Design review of a nanobody against a DUF2789 protein

The starting design was a nanobody (VHH) modelled against a DUF2789 domain-containing protein from Pseudomonadota, possibly one domain of it. It sat across target helices and adjoining loops, leaning mainly on CDR1 and CDR2.

Target: MYTDSFDLRALFDQLGLESSAAAIECFCAQNKLPDGLPLHKAAFWSEHQSRFLREEIACDAAWAPVVDELNALLRGSPEDTDACRI

Starting design: EVQLVESGGGVVQPGGSLRLSCAASGFILRYAVMYWYRQAAGIERELIARIQPGAPPEYVDSVKGRFTISRDNSENTMYLQMNSLRAEDTGLYYCAKASYDRYGGAVDIWGQGTLVTVSS

In silico complex, binder last:
């Protein structure tokens, strides 16, 4: 982990996901997290992604604003954006 | 509206191969968690394969090495290549998309299924 950047793009890169603004928006519109479930426990993570979020990201205060942003996107309405249109 | 349509089922001899298709509309398939299930007569549906963004596909032991899931993003279609088919693979095959209600609760969306019959 040798990045100075703490934004959603960087987090998605670290998770091995497509990280363009449109890809992030579409991922978060199509995959939702129920209230009360911690981010790392979402069913759409692999075991590696879940462990990374729990052990490396959740413990790092520099990531906290990005984690808050991701939680908000994943817990919002399932209504789609234009980024997810086929 | 999210829709899934399976096709490619048929009758094959043991040892044969089939390629199933799952055509998706209403969402972008490559950003979704997708499944293949099968159901033999009188038995509960069995998850057999899963694919998700950012991770390799996962398979149950009974099909590992014989079945391969893949995606064609330009066609918004998922495939299941089934090789070395056995009589116990006979059943109705469904694709499914992980979906969510407004509170984030799991609500999977299913296709109608395509029938695979393996008989001599």
């Amino acid at each position: 982990m040798y990045t100075d950047s703490f934004d959603l793009r960087a987090l998605f890169d670290q998770l091995g996901l497509e990280s363009s603004a449109a890809a992030i928006e579409c991922f978060c519109a199509q995959n939702k997290l129920p209230d009360g479930l911690p981010l790392h426990k979402a069913a759409f993570w692999s075991e590696h992604q879940s462990r990374f979020l729990r052990e490396e990201i959740a413990c790092d205060a520099a990531w906290a604003p990005v984690v808050d942003e991701l939680n908000a996107l994943l817990r919002g309405s399932p209504e789609d954006t234009d980024a997810c249109r086929i | 509206e999210v829709q899934l349509v399976e096709s490619g089922g048929g009758v094959v001899q043991p040892g044969g191969s089939l390629r199933l298709s799952c055509a998706a509309s209403g969402f972008i398939l490559r950003y979704a968690v997708m499944y293949w299930y099968r159901q033999a007569a009188g038995i509960e549906r069995e998850l057999i394969a899963r694919i998700q963004p950012g991770a390799p596909p996962e398979y149950v032991d009974s099909v590992k090495g014989r079945f391969t899931i893949s995606r064609d993003n330009s066609e918004n279609t998922m495939y299941l290549q089934m090789n070395s088919l056995r009589a116990e693979d006979t059943g109705l095959y469904y694709c499914a998309k992980a979906s969510y209600d407004r509170y984030g609760g799991a609500v999977d969306i299913w296709g109608q299924g395509t029938l695979v019959t393996v008989s001599s």

Numbering is sequential along each chain, not by antibody convention. In CDR1, I28 rested on target C26 and C84 and made a backbone hydrogen bond to target Q30. Binder R30 formed a salt bridge with target E18, while binder Y31 hydrogen-bonded to that glutamate and lay against target A23 and C26. Binder V33 met target F44. In CDR2, R50 and Q52 bonded to the target backbone at A43 and F44, and P53 touched target F27. From CDR3, Y100 covered target Q30, N31 and K32.

All structures and binding effects here are a model's plausible estimates, not measurements.

Mutant 1. With I28N, A32S and Q52Y, the binder was predicted to grip the target worse than the starting design. The changes replaced a nonpolar contact with target C26 and C84, an alanine grazing target Q30, and the glutamine bonded to target F44. No reliable pose emerged to show which mattered.

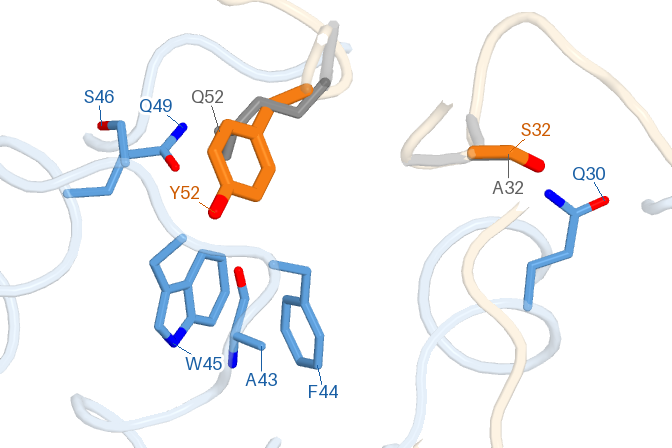
Q52Y and A32S near target Q30, F44 and S46, with old side chains gray, new ones orange and target residues blue. Throughout, dashed lines are the polar contacts of just the one model drawn; only those that persist from model to model count as bonds in the text.

Mutant 2. Introduced together, Y31R, G54R and D101L greatly impaired predicted binding. The tyrosine ring against target A23 and C26 was gone, and arginine may have crowded the spot where binder G54 skirted target L15, G16 and L17. The mutant could not be placed with confidence.

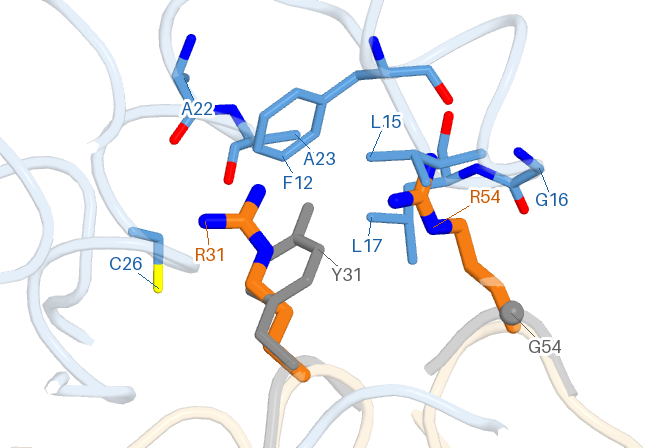
Y31R and G54R near target L15, L17, A23 and C26.

Mutant 3. The model's output for V33P and Q52Y was greatly improved binding, and this became the running best. Proline kept the contact with target F44 and may have stiffened CDR1. Tyrosine traded a hydrogen bond for packing against target W45 and S46, a surface plausibly suited to an aromatic ring. Binder Y100 shifted toward target P34 and took over from binder R50 in bonding to target A43. Neither change was tested alone.

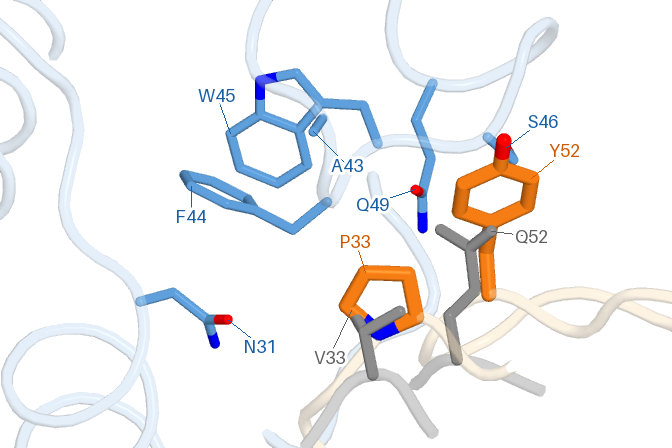
Q52Y and V33P near target F44, W45 and S46.

Mutant 4. Given I28N, A32S and A98Q, the mutant was expected to fall far short of the running best. Binder I28 had nestled against target C26, C84 and I86, whereas the two alanines made little or no contact. Lost nonpolar packing may have contributed, but the new pose was uncertain.

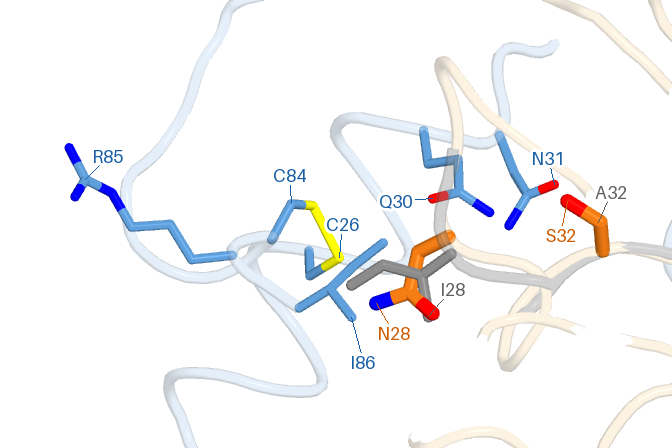
I28N and A32S near target C26, Q30, C84 and I86.

Mutant 5. Predicted binding after A98Q and Y103D deteriorated sharply, leaving no dependable pose. Neither CDR3 residue had touched the target consistently, so the contacts did not explain the loss.

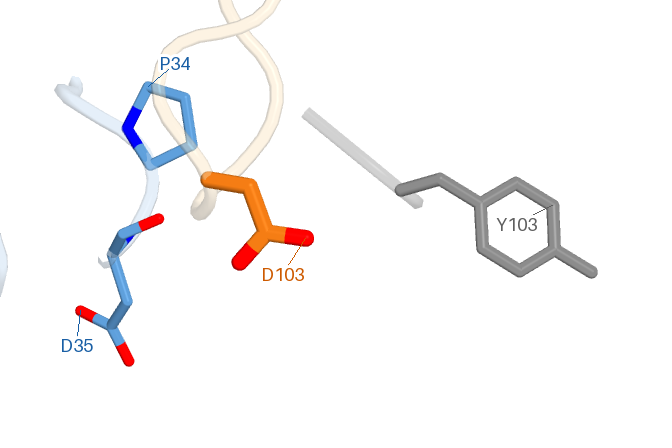
Y103D near target P34 and D35.

Mutant 6. With R30H, Y31N and Y100M, the modelled grip was far worse, and the pose unresolved. The changes removed both side chains bonded to target E18 and the ring lying on target P34, L37 and A43. Histidine, shorter and mostly neutral, was probably a poor substitute in the salt bridge.

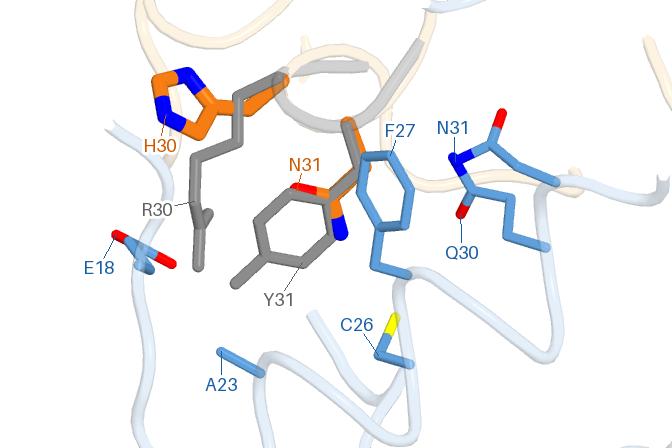
Y31N and R30H near target E18, A23 and C26.

Mutant 7. Once introduced, I28T, G104E and D108L impaired computed binding. Threonine kept the backbone bond to target Q30 but lost the packing on target C26, C84 and I86, perhaps being too short. Neither new CDR3 residue engaged the target steadily, and binder Y100 lost its bond to target A43.

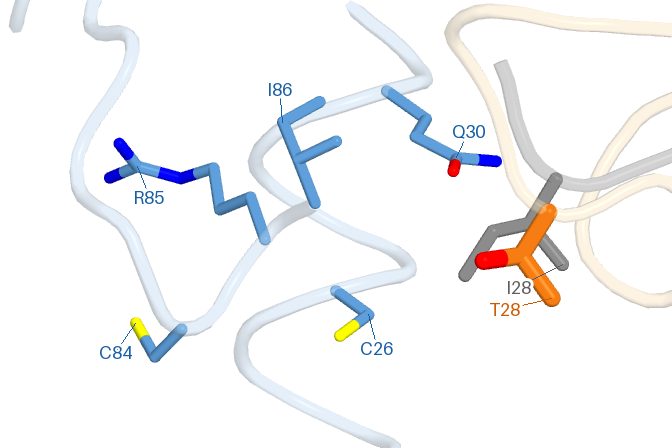
I28T near target C26, Q30, C84 and I86.

Mutant 8. For I28N and A98Q, the model returned severely impaired binding and no trustworthy pose. This was mutant 4 without A32S, so that loss had not required the serine. Of the two replaced residues, only the isoleucine had held steady contacts, including target C26, C84 and I86.

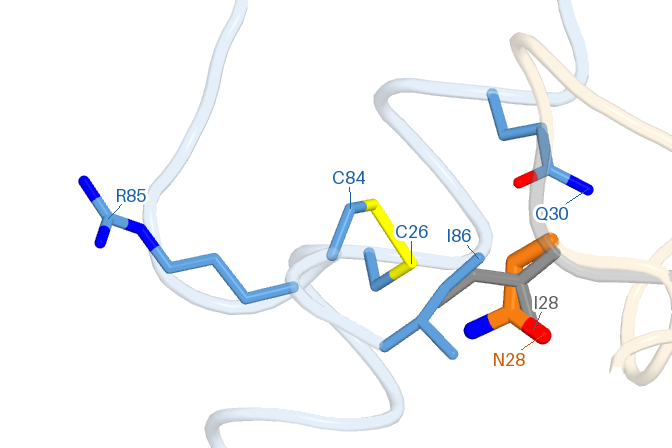
I28N near target C26, Q30, C84 and I86.

Mutant 9. Given I28N and Y52G, the binder was expected to trail the running best by far. Glycine left no side chain to cover target W45 and S46, while the contact with target C84 turned polar. Disturbing both patches may explain why no clear pose formed.

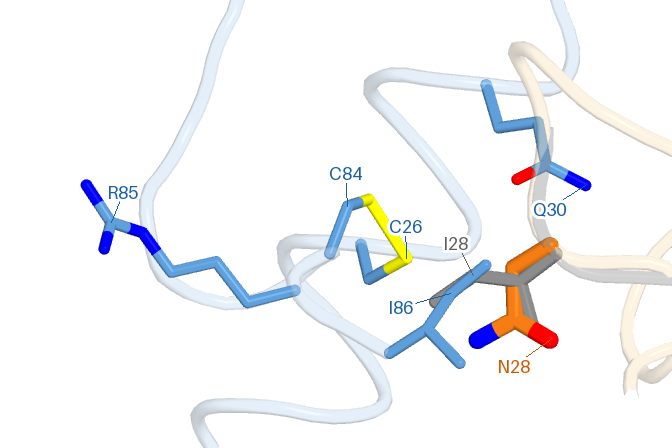
I28N beside target C26, C84 and I86.

Mutant 10. Modelled binding after I28R and Y52N deteriorated steeply. Arginine brought a positive charge near target R85, and asparagine offered target W45 less surface than tyrosine had. Either could have hurt, though the pose was too uncertain to tell.

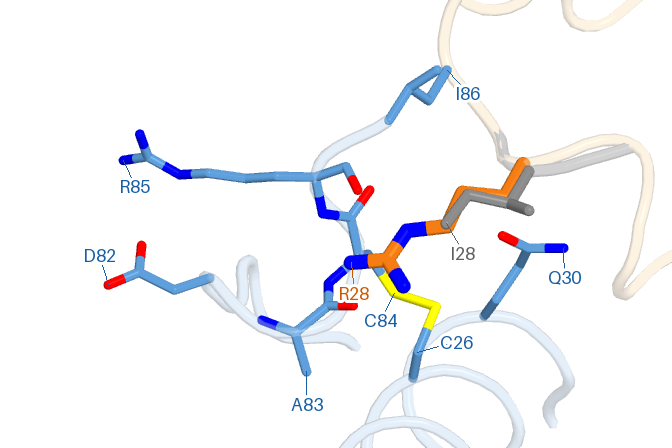
I28R near target C26, C84, R85 and I86.

Mutant 11. With I28L, Y31V and P53G, the predicted grip was much weaker, with no settled pose. Leucine was a mild substitution, but valine could not reproduce the tyrosine's bond to target E18. Glycine removed the proline ring from target F27 and probably loosened CDR2.

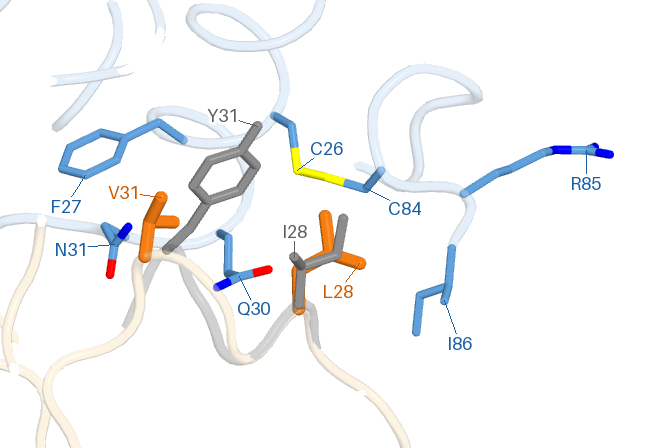
Y31V and I28L near target C26, F27 and C84.

Mutant 12. Introducing Y31T and Y52H strongly impaired predicted binding. Both tyrosines gave way to smaller polar residues, which presumably covered less of target A23, C26 and F27 on one side and target W45 on the other. No reliable placement was found.

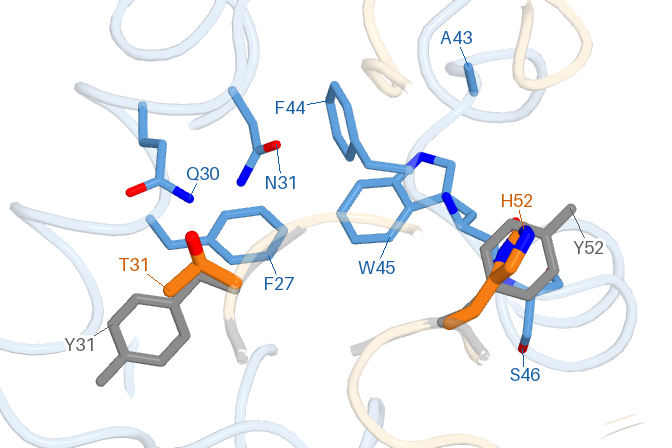
Y31T and Y52H near target F27, W45 and S46.

Mutant 13. The output for I28D and Y100F was far poorer predicted binding, with an uncertain pose. Aspartate put a charge by the largely nonpolar patch at target C26, C84 and I86. Phenylalanine kept the ring but lacked the hydroxyl that had bonded to the backbone of target A43.

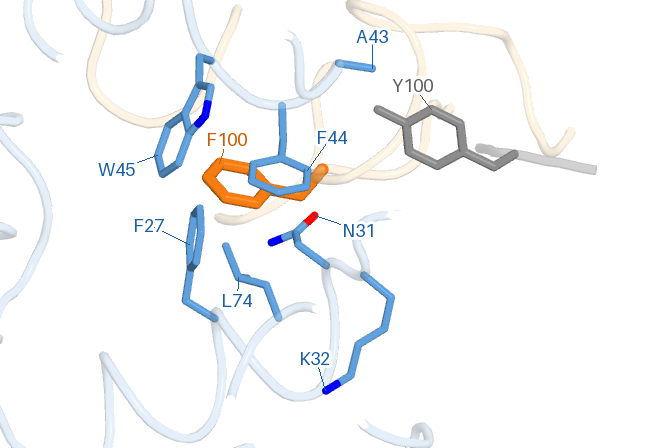
Y100F near target K32, A43 and F44.

Mutant 14. Given F27P, Y52F and A55V, the mutant was expected to bind far less well than the running best. Binder F27 had leaned on target Q30, and proline may have distorted CDR1. The other changes removed a hydroxyl and added bulk near target S46. The new contacts could not be established.

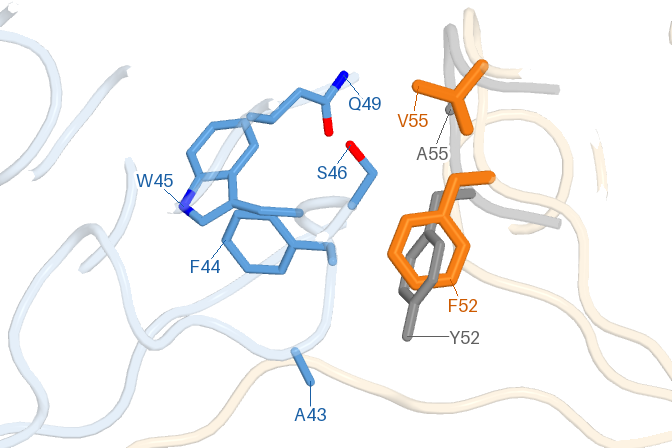
Y52F and A55V near target W45, S46 and Q49.

Mutant 15. Predicted binding after I28N, A98Q and G104D improved, making this the running best. Binder N28 gave up target C26 and I86, but stayed against target C84 and hydrogen-bonded to its backbone. Binder Q98 only brushed target A43. Binder Y100 moved to target P78, and binder Y103 replaced it on target P34. Only G104D separated this from mutant 8, so it made the difference in this background. Having no steady target contact, the aspartate may have acted by reshaping CDR3.

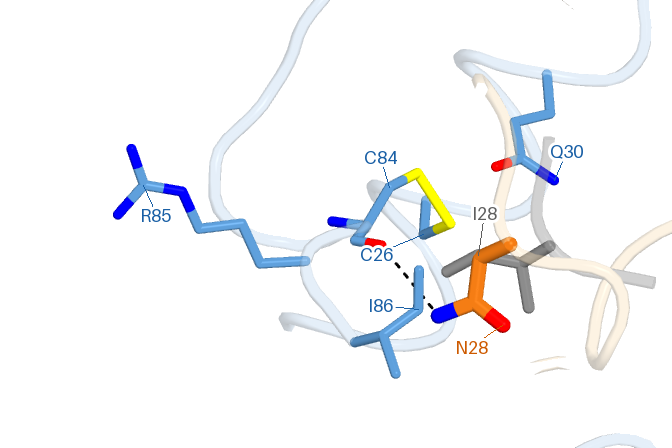
I28N near target C26, Q30, C84 and I86.

Mutant 16. With N28Q, R30Y and Y31F, the binder was computed to grip worse. Glutamine regained target C26 and I86 but lost the bond to the backbone of target C84. Both the salt bridge and the hydroxyl bond to target E18 disappeared, a likely cost, although phenylalanine still lay on target A23 and C26.

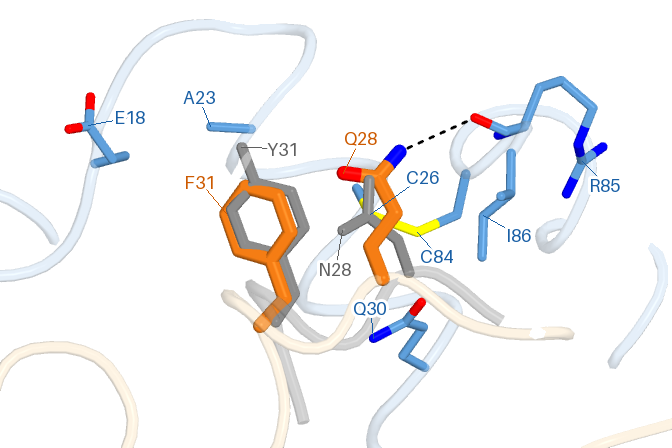
Y31F and N28Q near target E18, A23, C26 and C84.

Mutant 17. Introduced together, P33G, Y52I and G54S badly impaired modelled binding and left the pose undefined. The first two removed the rings covering target F44, W45 and S46. Serine added a side chain beside target G16, where room may have been scarce.

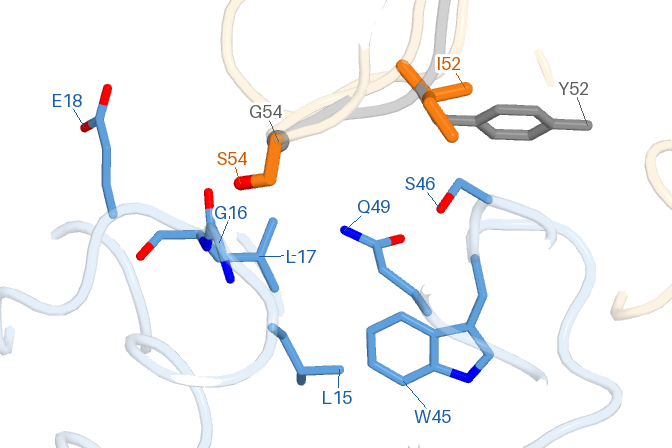
Y52I and G54S near target G16, L17, W45 and S46.

Mutant 18. For G54D and D101G, the model gave much weaker binding and no convincing pose. Binder G54 had only skimmed target L15 through L17, and binder D101 target P78. Such light contacts explained little, though swapping glycines in and out could have altered both loops.

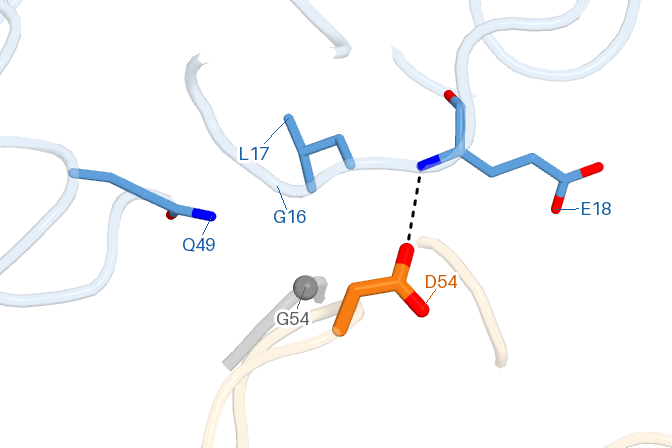
G54D near target G16, L17, E18 and Q49.

Mutant 19. Given P33V, P53N and D101F, the mutant was expected to fall well below the running best, by a large margin. It lost the prolines resting on target F44 and F27 and gained bulk near target P78. Looser loops were a possible cause, but no firm pose supported that.

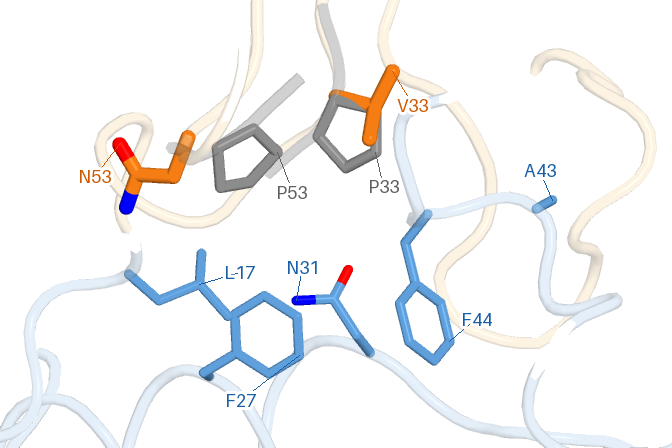
P53N and P33V near target F27 and F44.

The best design overall was mutant 15, carrying I28N, V33P, Q52Y, A98Q and G104D. It was predicted to bind far better than the start, with moderate confidence in its interface.

Final design: EVQLVESGGGVVQPGGSLRLSCAASGFNLRYAPMYWYRQAAGIERELIARIYPGAPPEYVDSVKGRFTISRDNSENTMYLQMNSLRAEDTGLYYCAKQSYDRYDGAVDIWGQGTLVTVSS

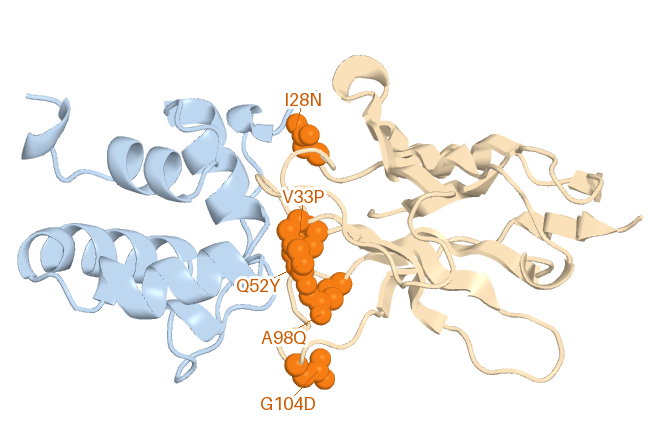
The final complex, with the target pale blue, the binder pale orange and side chains changed from the start as orange spheres.

The predictions favored a binder that met target E18 with a positive charge and a hydroxyl, supplied by R30 and Y31, with the tyrosine ring also covering target A23 and C26. They favored binder P33 and Y52 as a pair over target F44, W45 and S46, and retained binder P53 against target F27. Near target C84, binder position 28 accommodated nonpolar isoleucine or hydrogen-bonding asparagine, though asparagine came out ahead only alongside A98Q and G104D. Binder Y100 and Y103 supplied aromatic surface for target Q30, P78 and P34, and framework N76 touched target I86.

The predictions disfavored mutants that gave up the bonds to target E18, shrank binder Y31 or Y52, replaced either interface proline, charged position 28 or added a side chain at G54. All of these came with other changes, so each caution is an inference. CDR3 changes without steady target contacts also shifted predicted binding, and are best judged in combination.